Refining a minibinder against an Acinetobacter integrase domain

The surface covered by the binder had two parts: a group of strands with a small connecting loop, and a helix near the C-terminus rich in aromatic and aliphatic side chains. Both belonged to the target, an integrase DNA-binding domain-containing protein from Acinetobacter. All structures and binding outcomes described here were computed, and none was measured.

Target sequence: MLSDAQVRKIKPLDKKKRYADEKGLYLEVTPSGGRFWRLKYRFNGRESTLTIGSYPEISLAQARRARDEARIQLYSNIDPNAVKNQRLQQIEPYRVCRRLFYLS

Starting binder, 92 residues: MLKELLKELKKHIKPGYKKKKSKKLIKIIQEIFDAESPDDMAMHGIYLLIKIQKYTKEEVLYASYYVLKNQKKINKRVLKFLKYTMEKVLNQ

A model of the two together, with the target as the first chain:
């Protein structure tokens, strides 16, 4: 389980590293300095990952709330990635990367 | 497409350009090439598109050129993404 103090002090390493919170939420820190809140989950028998957002724009508390919202969606048999994609489809970085990396 | 993209990218790089100015962008672009899933590629790609707003055209184009020139294996999706990135920065 992470604390705000721990998250603030994490520095990039030469390899990516994952720092687990609880219930599938983790912070992934990359060598380039990217710090991403991600949720590992299963849906319809497949493992998937939801990228919630970047630290510090998304706080630990906000990431935990987003995790809990996604877990409610899963309980209701709704794929959290489908909800995110529908919400973000008009935002250019998300639209372009979805088009280029998923559809083909 | 690769050779054409490399030629176009190189046009925008001054002789004597220092790799150090693009070091962070080079790492981000390399992370896109190294990504293991579409989810990871998209995460790093989105990060790049947001981050490049803080860099000059030459810094972005050099980073793209450097990574592409040094790749042993080319992912067609990442090629299309870098072409998009080039066109975006050149049209601003």
């Amino acid at each position: 389980m992470l604390s705000d103090a721990q998250v603030r002090k994490i520095k990039p390493l030469d390899k990516k590293k994952r720092y687990a919170d609880e219930k599938g939420l983790y912070l992934e820190v990359t060598p380039s300095g990217g710090r991403f809140w991600r949720l590992k989950y299963r849906f319809n028998g497949r493992e998937s990952t939801l990228t919630i957002g970047s630290y510090p724009e998304i706080s630990l508390a906000q990431a935990r709330r987003a995790r809990d919202e996604a877990r409610i969606q899963l309980y209701s048999n709704i794929d959290p990635n489908a909800v995110k994609n529908q919400r973000l489809q008009q935002i250019e970085p998300y639209r372009v990367c979805r088009r280029l990396f998923y559809l083909s | 497409m690769l050779k054409e993209l490399l030629k176009e990218l190189k046009k925008h790089i001054k002789p004597g350009y220092k790799k150090k100015k693009s070091k962070k962008l080079i790492k981000i672009i390399q992370e896109i090439f190294d990504a293991e899933s579409p989810d990871d590629m998209a995460m790093h790609g989105i990060y790049l598109l947001i981050k490049i707003q803080k860099y000059t055209k030459e810094e972005v184009l050099y980073a793209s050129y450097y990574v592409l020139k040094n790749q042993k294996k080319i992912n067609k999706r990442v090629l299309k993404f870098l072409k998009y990135t080039m066109e975006k920065v050149l049209n601003q």

In the starting model, the binder's second helix met the target's loop, its third spanned the strands and the helix, and its fifth lay along the helix. Each candidate was made from the best design so far, called the reference, and compared with it.

The first candidate combined E31Q and K80V, and its predicted binding was much weaker. In the second helix, E31 had hydrogen-bonded to the side chain and backbone of target S32, whereas Q31 bonded to the backbone of target G33. In the fifth helix, V80 rested against target L100 and L103. The binder shifted, gaining polar contacts through its D34 and E36 but losing the bond between its D39 and target Y102.

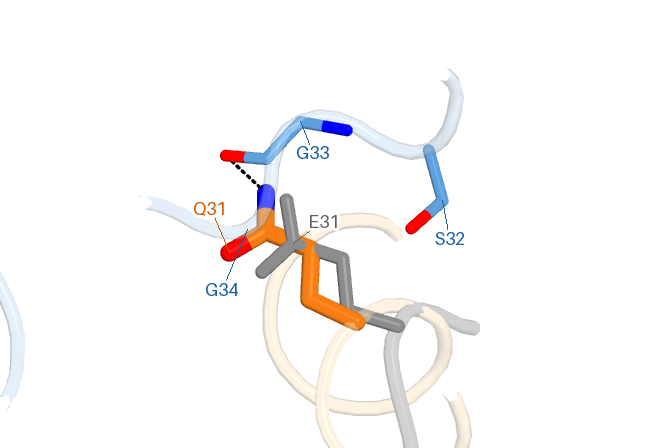
E31Q near target S32, G33 and G34, with the old binder overlaid on the new pose, the old side chain gray, the new one orange and target residues blue. Throughout, dashed lines are the polar contacts of just the one model drawn; the text counts only contacts that most of the models share.

Against the reference, H44F likely won on binding. In the third helix, H44 had touched target T30, and F44 kept that contact while also reaching target F36. A larger, nonpolar ring probably suited the neighboring threonine methyl group and aromatic ring better than polar histidine did. This candidate became the reference.

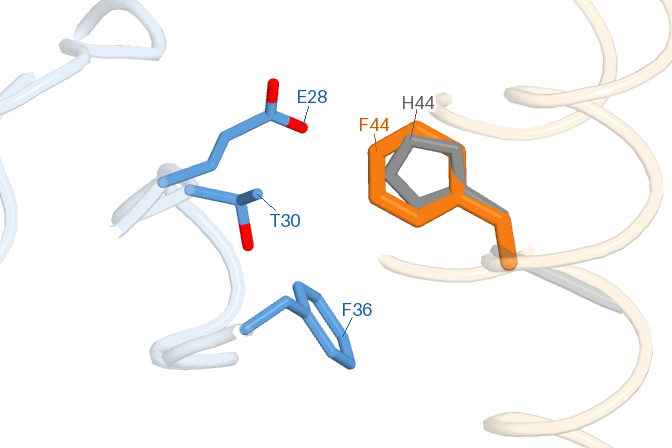
H44F beside target E28, T30 and F36.

With L5I, the complex was predicted to form much less readily. Neither side chain at this first-helix position made steady contact with the target. Elsewhere, binder D39 lost a hydrogen bond to the backbone of target T49, and binder R77 gained one to that of target F101. These contacts did not readily explain so large a loss.

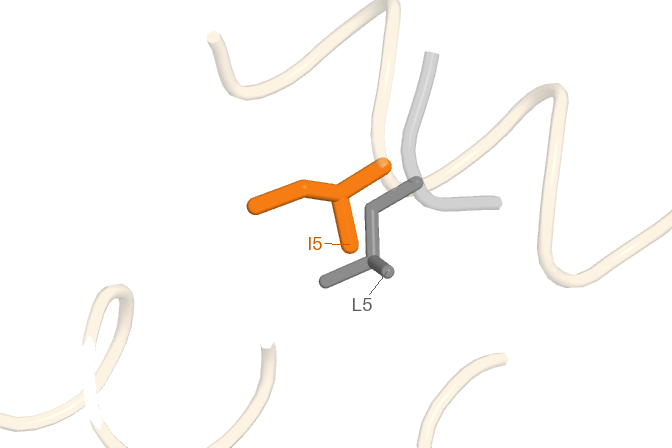
L5I, with no target residue close enough to show.

Binding after D39Q and F81Y was computed to be much weaker. D39, in the third helix, had hydrogen-bonded to target T49 and Y102, while F81, in the fifth, had nestled against target C97, L100 and F101. The candidate could not be placed reliably. Either a longer side chain at 39 or a hydroxyl in that nonpolar patch might have interfered.

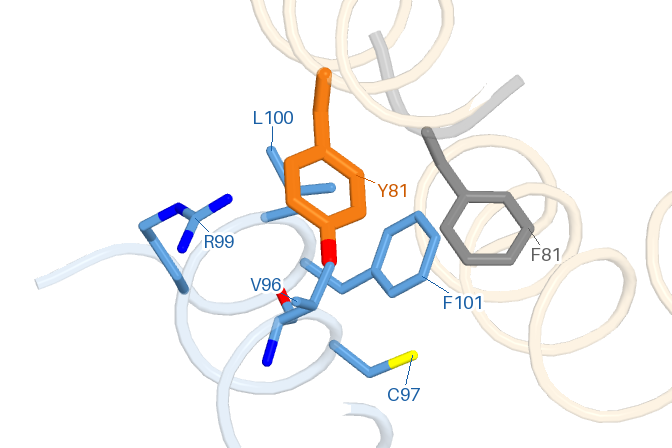
F81Y overlaid on the earlier pose, near target C97, L100 and F101.

K57P likely tied with the reference on binding. Neither lysine nor proline at this fourth-helix position touched the target consistently, which fitted the neutral result. The change was not kept.

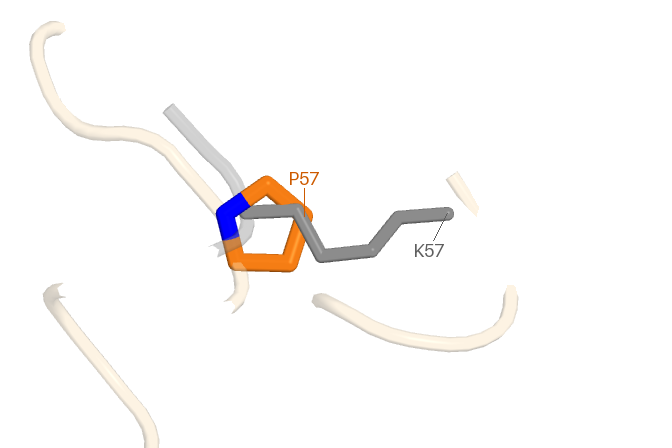
K57P, with no target residue near enough to draw.

With E31A, the complex was expected to form far less readily. E31 had hydrogen-bonded to target T30 and S32, which an alanine side chain could not do, and no dependable binding arrangement emerged. Because this change came alone, it suggested that the glutamate helped anchor the binder at the target's loop.

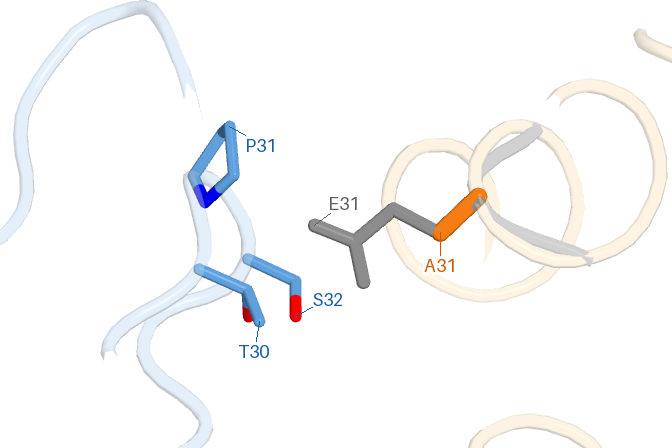
E31A overlaid on the earlier pose, beside target T30, P31 and S32.

Predicted binding after A42E, Y47P and Y84R was much weaker. A42 had touched target Y102, Y47 had covered target G34 and F36, and Y84 had hydrogen-bonded to target E92 while leaning on V96. The new pose was uncertain. Proline could have distorted the third helix as well as removing an aromatic contact, but its effect was not isolated.

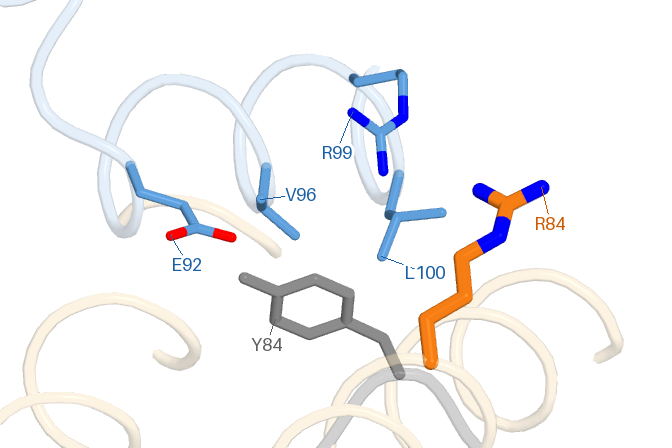
Y84R overlaid on the earlier pose, near target E92, V96, R99 and L100.

Against the reference, D39E, M43D and Y84I together likely lost on binding by a wide margin. M43 had sat against target F36, R38 and T51, where a short, charged aspartate was probably a poor substitute. Isoleucine also lacked the hydroxyl that Y84 had offered target E92, and E39 lengthened a hydrogen-bonding side chain. Without a reliable pose, the cause stayed unresolved.

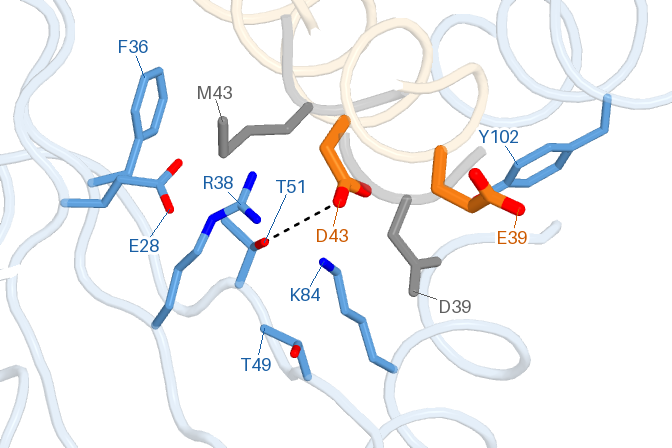
M43D and D39E near target F36, R38, T49, T51 and Y102.

With L5I, E36K and I46E, the complex was predicted to form more readily. Binder position 5 and loop position 36 had no steady target contact before or after. In the third helix, E46 lay against target P93, Y94 and C97 as isoleucine had, presumably through its methylene groups. Binder L49 and I50 gained contacts with target V96 and P93, respectively, and the backbone of binder D39 bonded to target Y102, although binder E31 lost its bond to target T30. No single change could take the credit. All three entered the reference, even though L5I had fared badly alone.

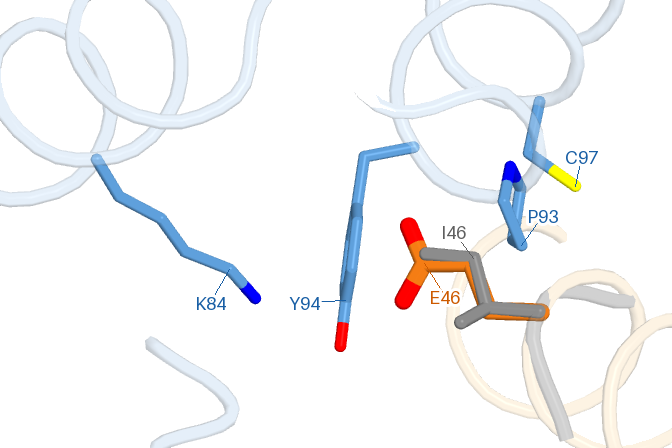
I46E beside target K84, P93, Y94 and C97.

Modelled binding after E31V and D39E was much weaker. Valine could not reproduce the hydrogen bonds from E31 to target S32, and the extra length at 39 may have disturbed those to target T49 and Y102. As with E31A, the binder found no convincing placement.

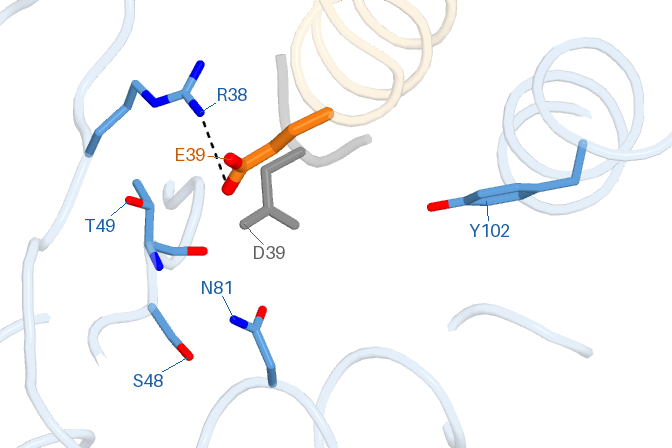
D39E near target R38, T49 and Y102.

The candidate with D39E, G45A and I50K likely lost heavily to the reference on binding. E39 gave up the bonds to target T49 and Y102 and only grazed R98. A45, like the glycine before it, scarcely reached the target, and K50 lost the contact I50 had made with target P93. The third helix thus seemed to have loosened its hold in separate places.

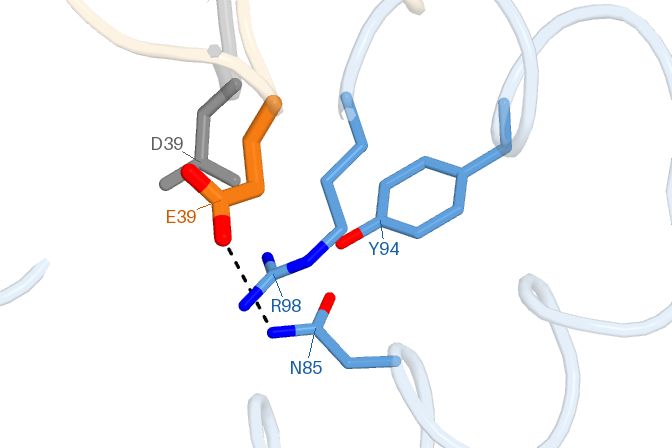
D39E near target N85, Y94 and R98, with the old binder overlaid on the new pose.

With R77W, the complex was expected to form much less readily. In the fifth helix, R77 had rested on target F101 and hydrogen-bonded to its backbone. The variant had no trustworthy pose, suggesting that a rigid, bulky ring could not replace arginine's flexible reach and polar tip.

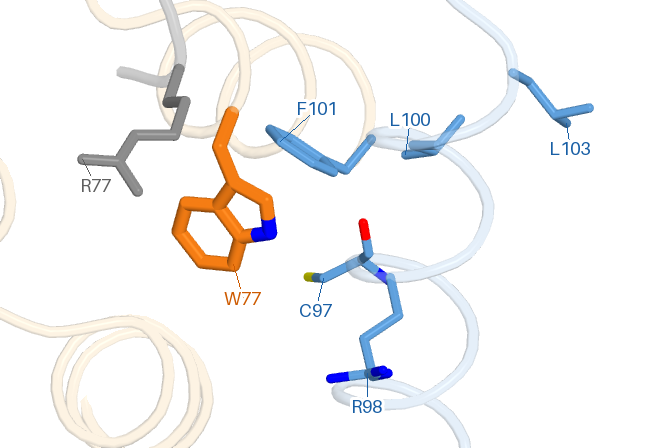
R77W near target C97, L100, F101 and L103.

Binding after D39S and I50W was predicted to be stronger. S39 exchanged the bonds to target T49 and Y102 for one to target R38. Where I50 had touched only target P93, W50 spread across I91, P93 and Y94. Binder E31 regained its bond to target T30, while binder A42 and L49 drew away from target Y102 and V96. The broad tryptophan ring plausibly helped, though its contribution could not be separated from the serine's. Both changes joined the reference.

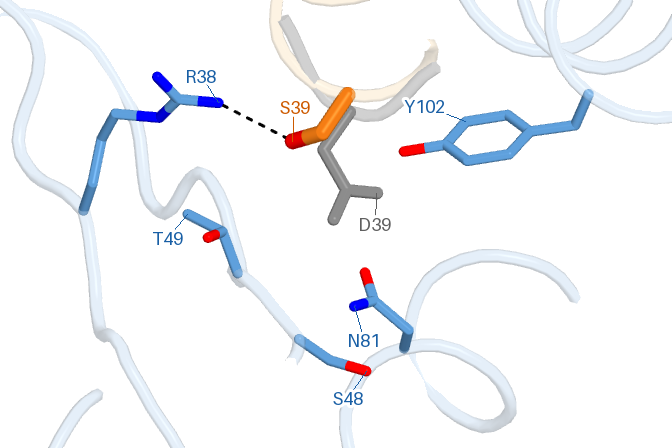
D39S near target R38, T49 and Y102.

Against this reference, A42S with M43A likely lost badly on binding. A42 had only brushed the target's helix, whereas M43 had fitted against target F36, R38 and T51. The candidate's placement was uncertain. Loss of methionine's nonpolar bulk was a reasonable explanation, consistent with the M43D candidate, but neither change at 43 was tested alone.

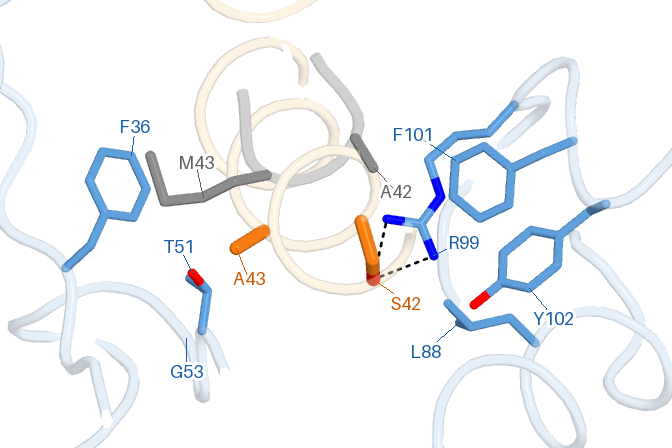
M43A and A42S near target F36, T51, F101 and Y102.

With L49F, R77I and K88Y, the modelled complex formed far less readily. F49 added a contact with target C97, but I77 lost the hydrogen bonds to the backbone of target F101 and S104, and Y88 traded a salt bridge with target E92 for contact with P93. Binder W50 also left its patch. A new salt bridge from binder E46 to target K84 apparently did not compensate.

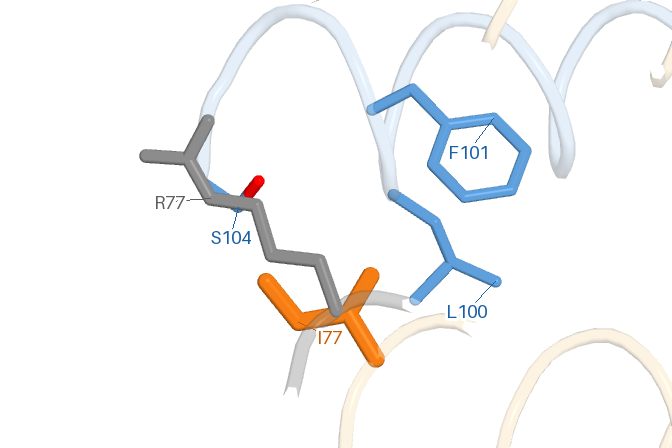
R77I beside target L100, F101 and S104.

Computed binding after E31N and S39F was much weaker. Asparagine, shorter than glutamate and uncharged, may have failed to sustain the bonds to target T30 and S32, and phenylalanine lacked the hydroxyl that had engaged target R38. No reliable pose was available to distinguish these effects.

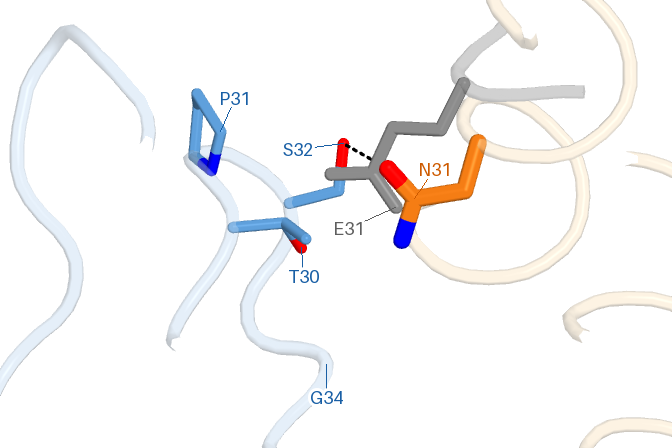
E31N beside target T30, P31, S32 and G34.

L49I with R77T likely fell far behind the reference on binding. I49 still touched target P93, but T77 hardly reached target L100 and F101 and made none of arginine's backbone bonds. Binder E31, P38 and F44 also lost contacts with target T30, Y102 and F36, respectively. Given the earlier changes at 77, losing arginine seemed the likelier cause, and the reference stood.

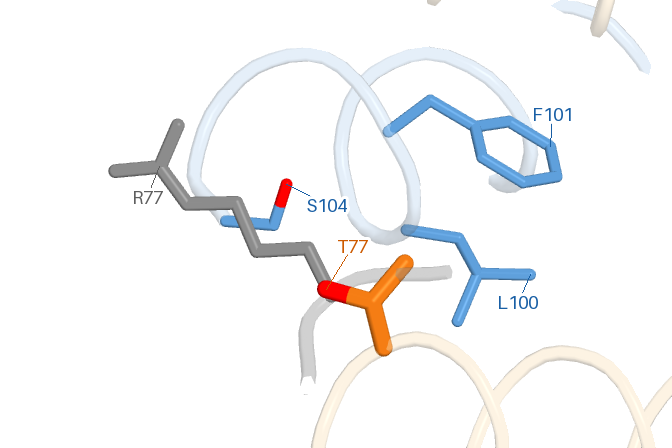
R77T beside target L100, F101 and S104.

The best design carried L5I, E36K, D39S, H44F, I46E and I50W. Its interface was modelled with confidence, and its predicted binding was far better than that of the starting binder.

Final binder: MLKEILKELKKHIKPGYKKKKSKKLIKIIQEIFDAKSPSDMAMFGEYLLWKIQKYTKEEVLYASYYVLKNQKKINKRVLKFLKYTMEKVLNQ

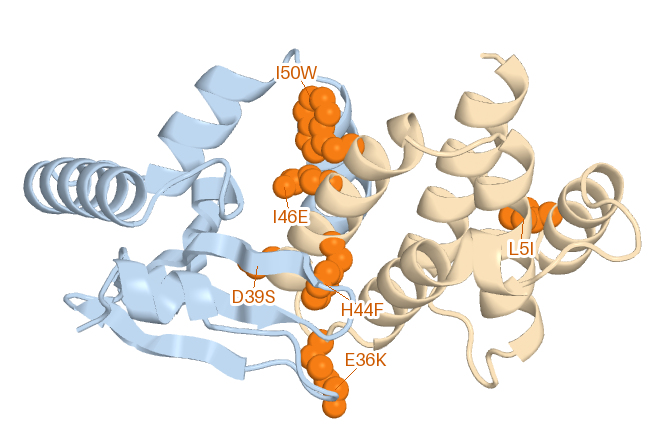
The final complex, with the target pale blue, the binder pale orange and side chains that differ from the start as orange spheres.

At the target's loop and strands, the predictions favored glutamate at binder position 31 to hydrogen-bond with target T30 and S32, and phenylalanine at binder position 44 against target T30 and F36. Binder M43 and Y47 completed the packing around target F36, while binder S39 and D40 offered target R38 a hydrogen bond and a salt bridge.

Along the target's helix, they favored arginine at binder position 77 to reach the backbone of target F101 and S104 and, in company with binder S39, a broad aromatic at 50 over target I91, P93 and Y94. The best design also kept binder F81 on the nonpolar patch and binder Y84 and K88 beside target E92.

The clearest things to avoid were replacing binder E31 or R77. Candidates that shortened binder M43, put anything larger than aspartate at 39 or introduced proline at 47 also fared poorly, though always alongside other changes. L5I, unfavorable alone yet present in the best design, showed why the predicted effect of a change had to be read in context.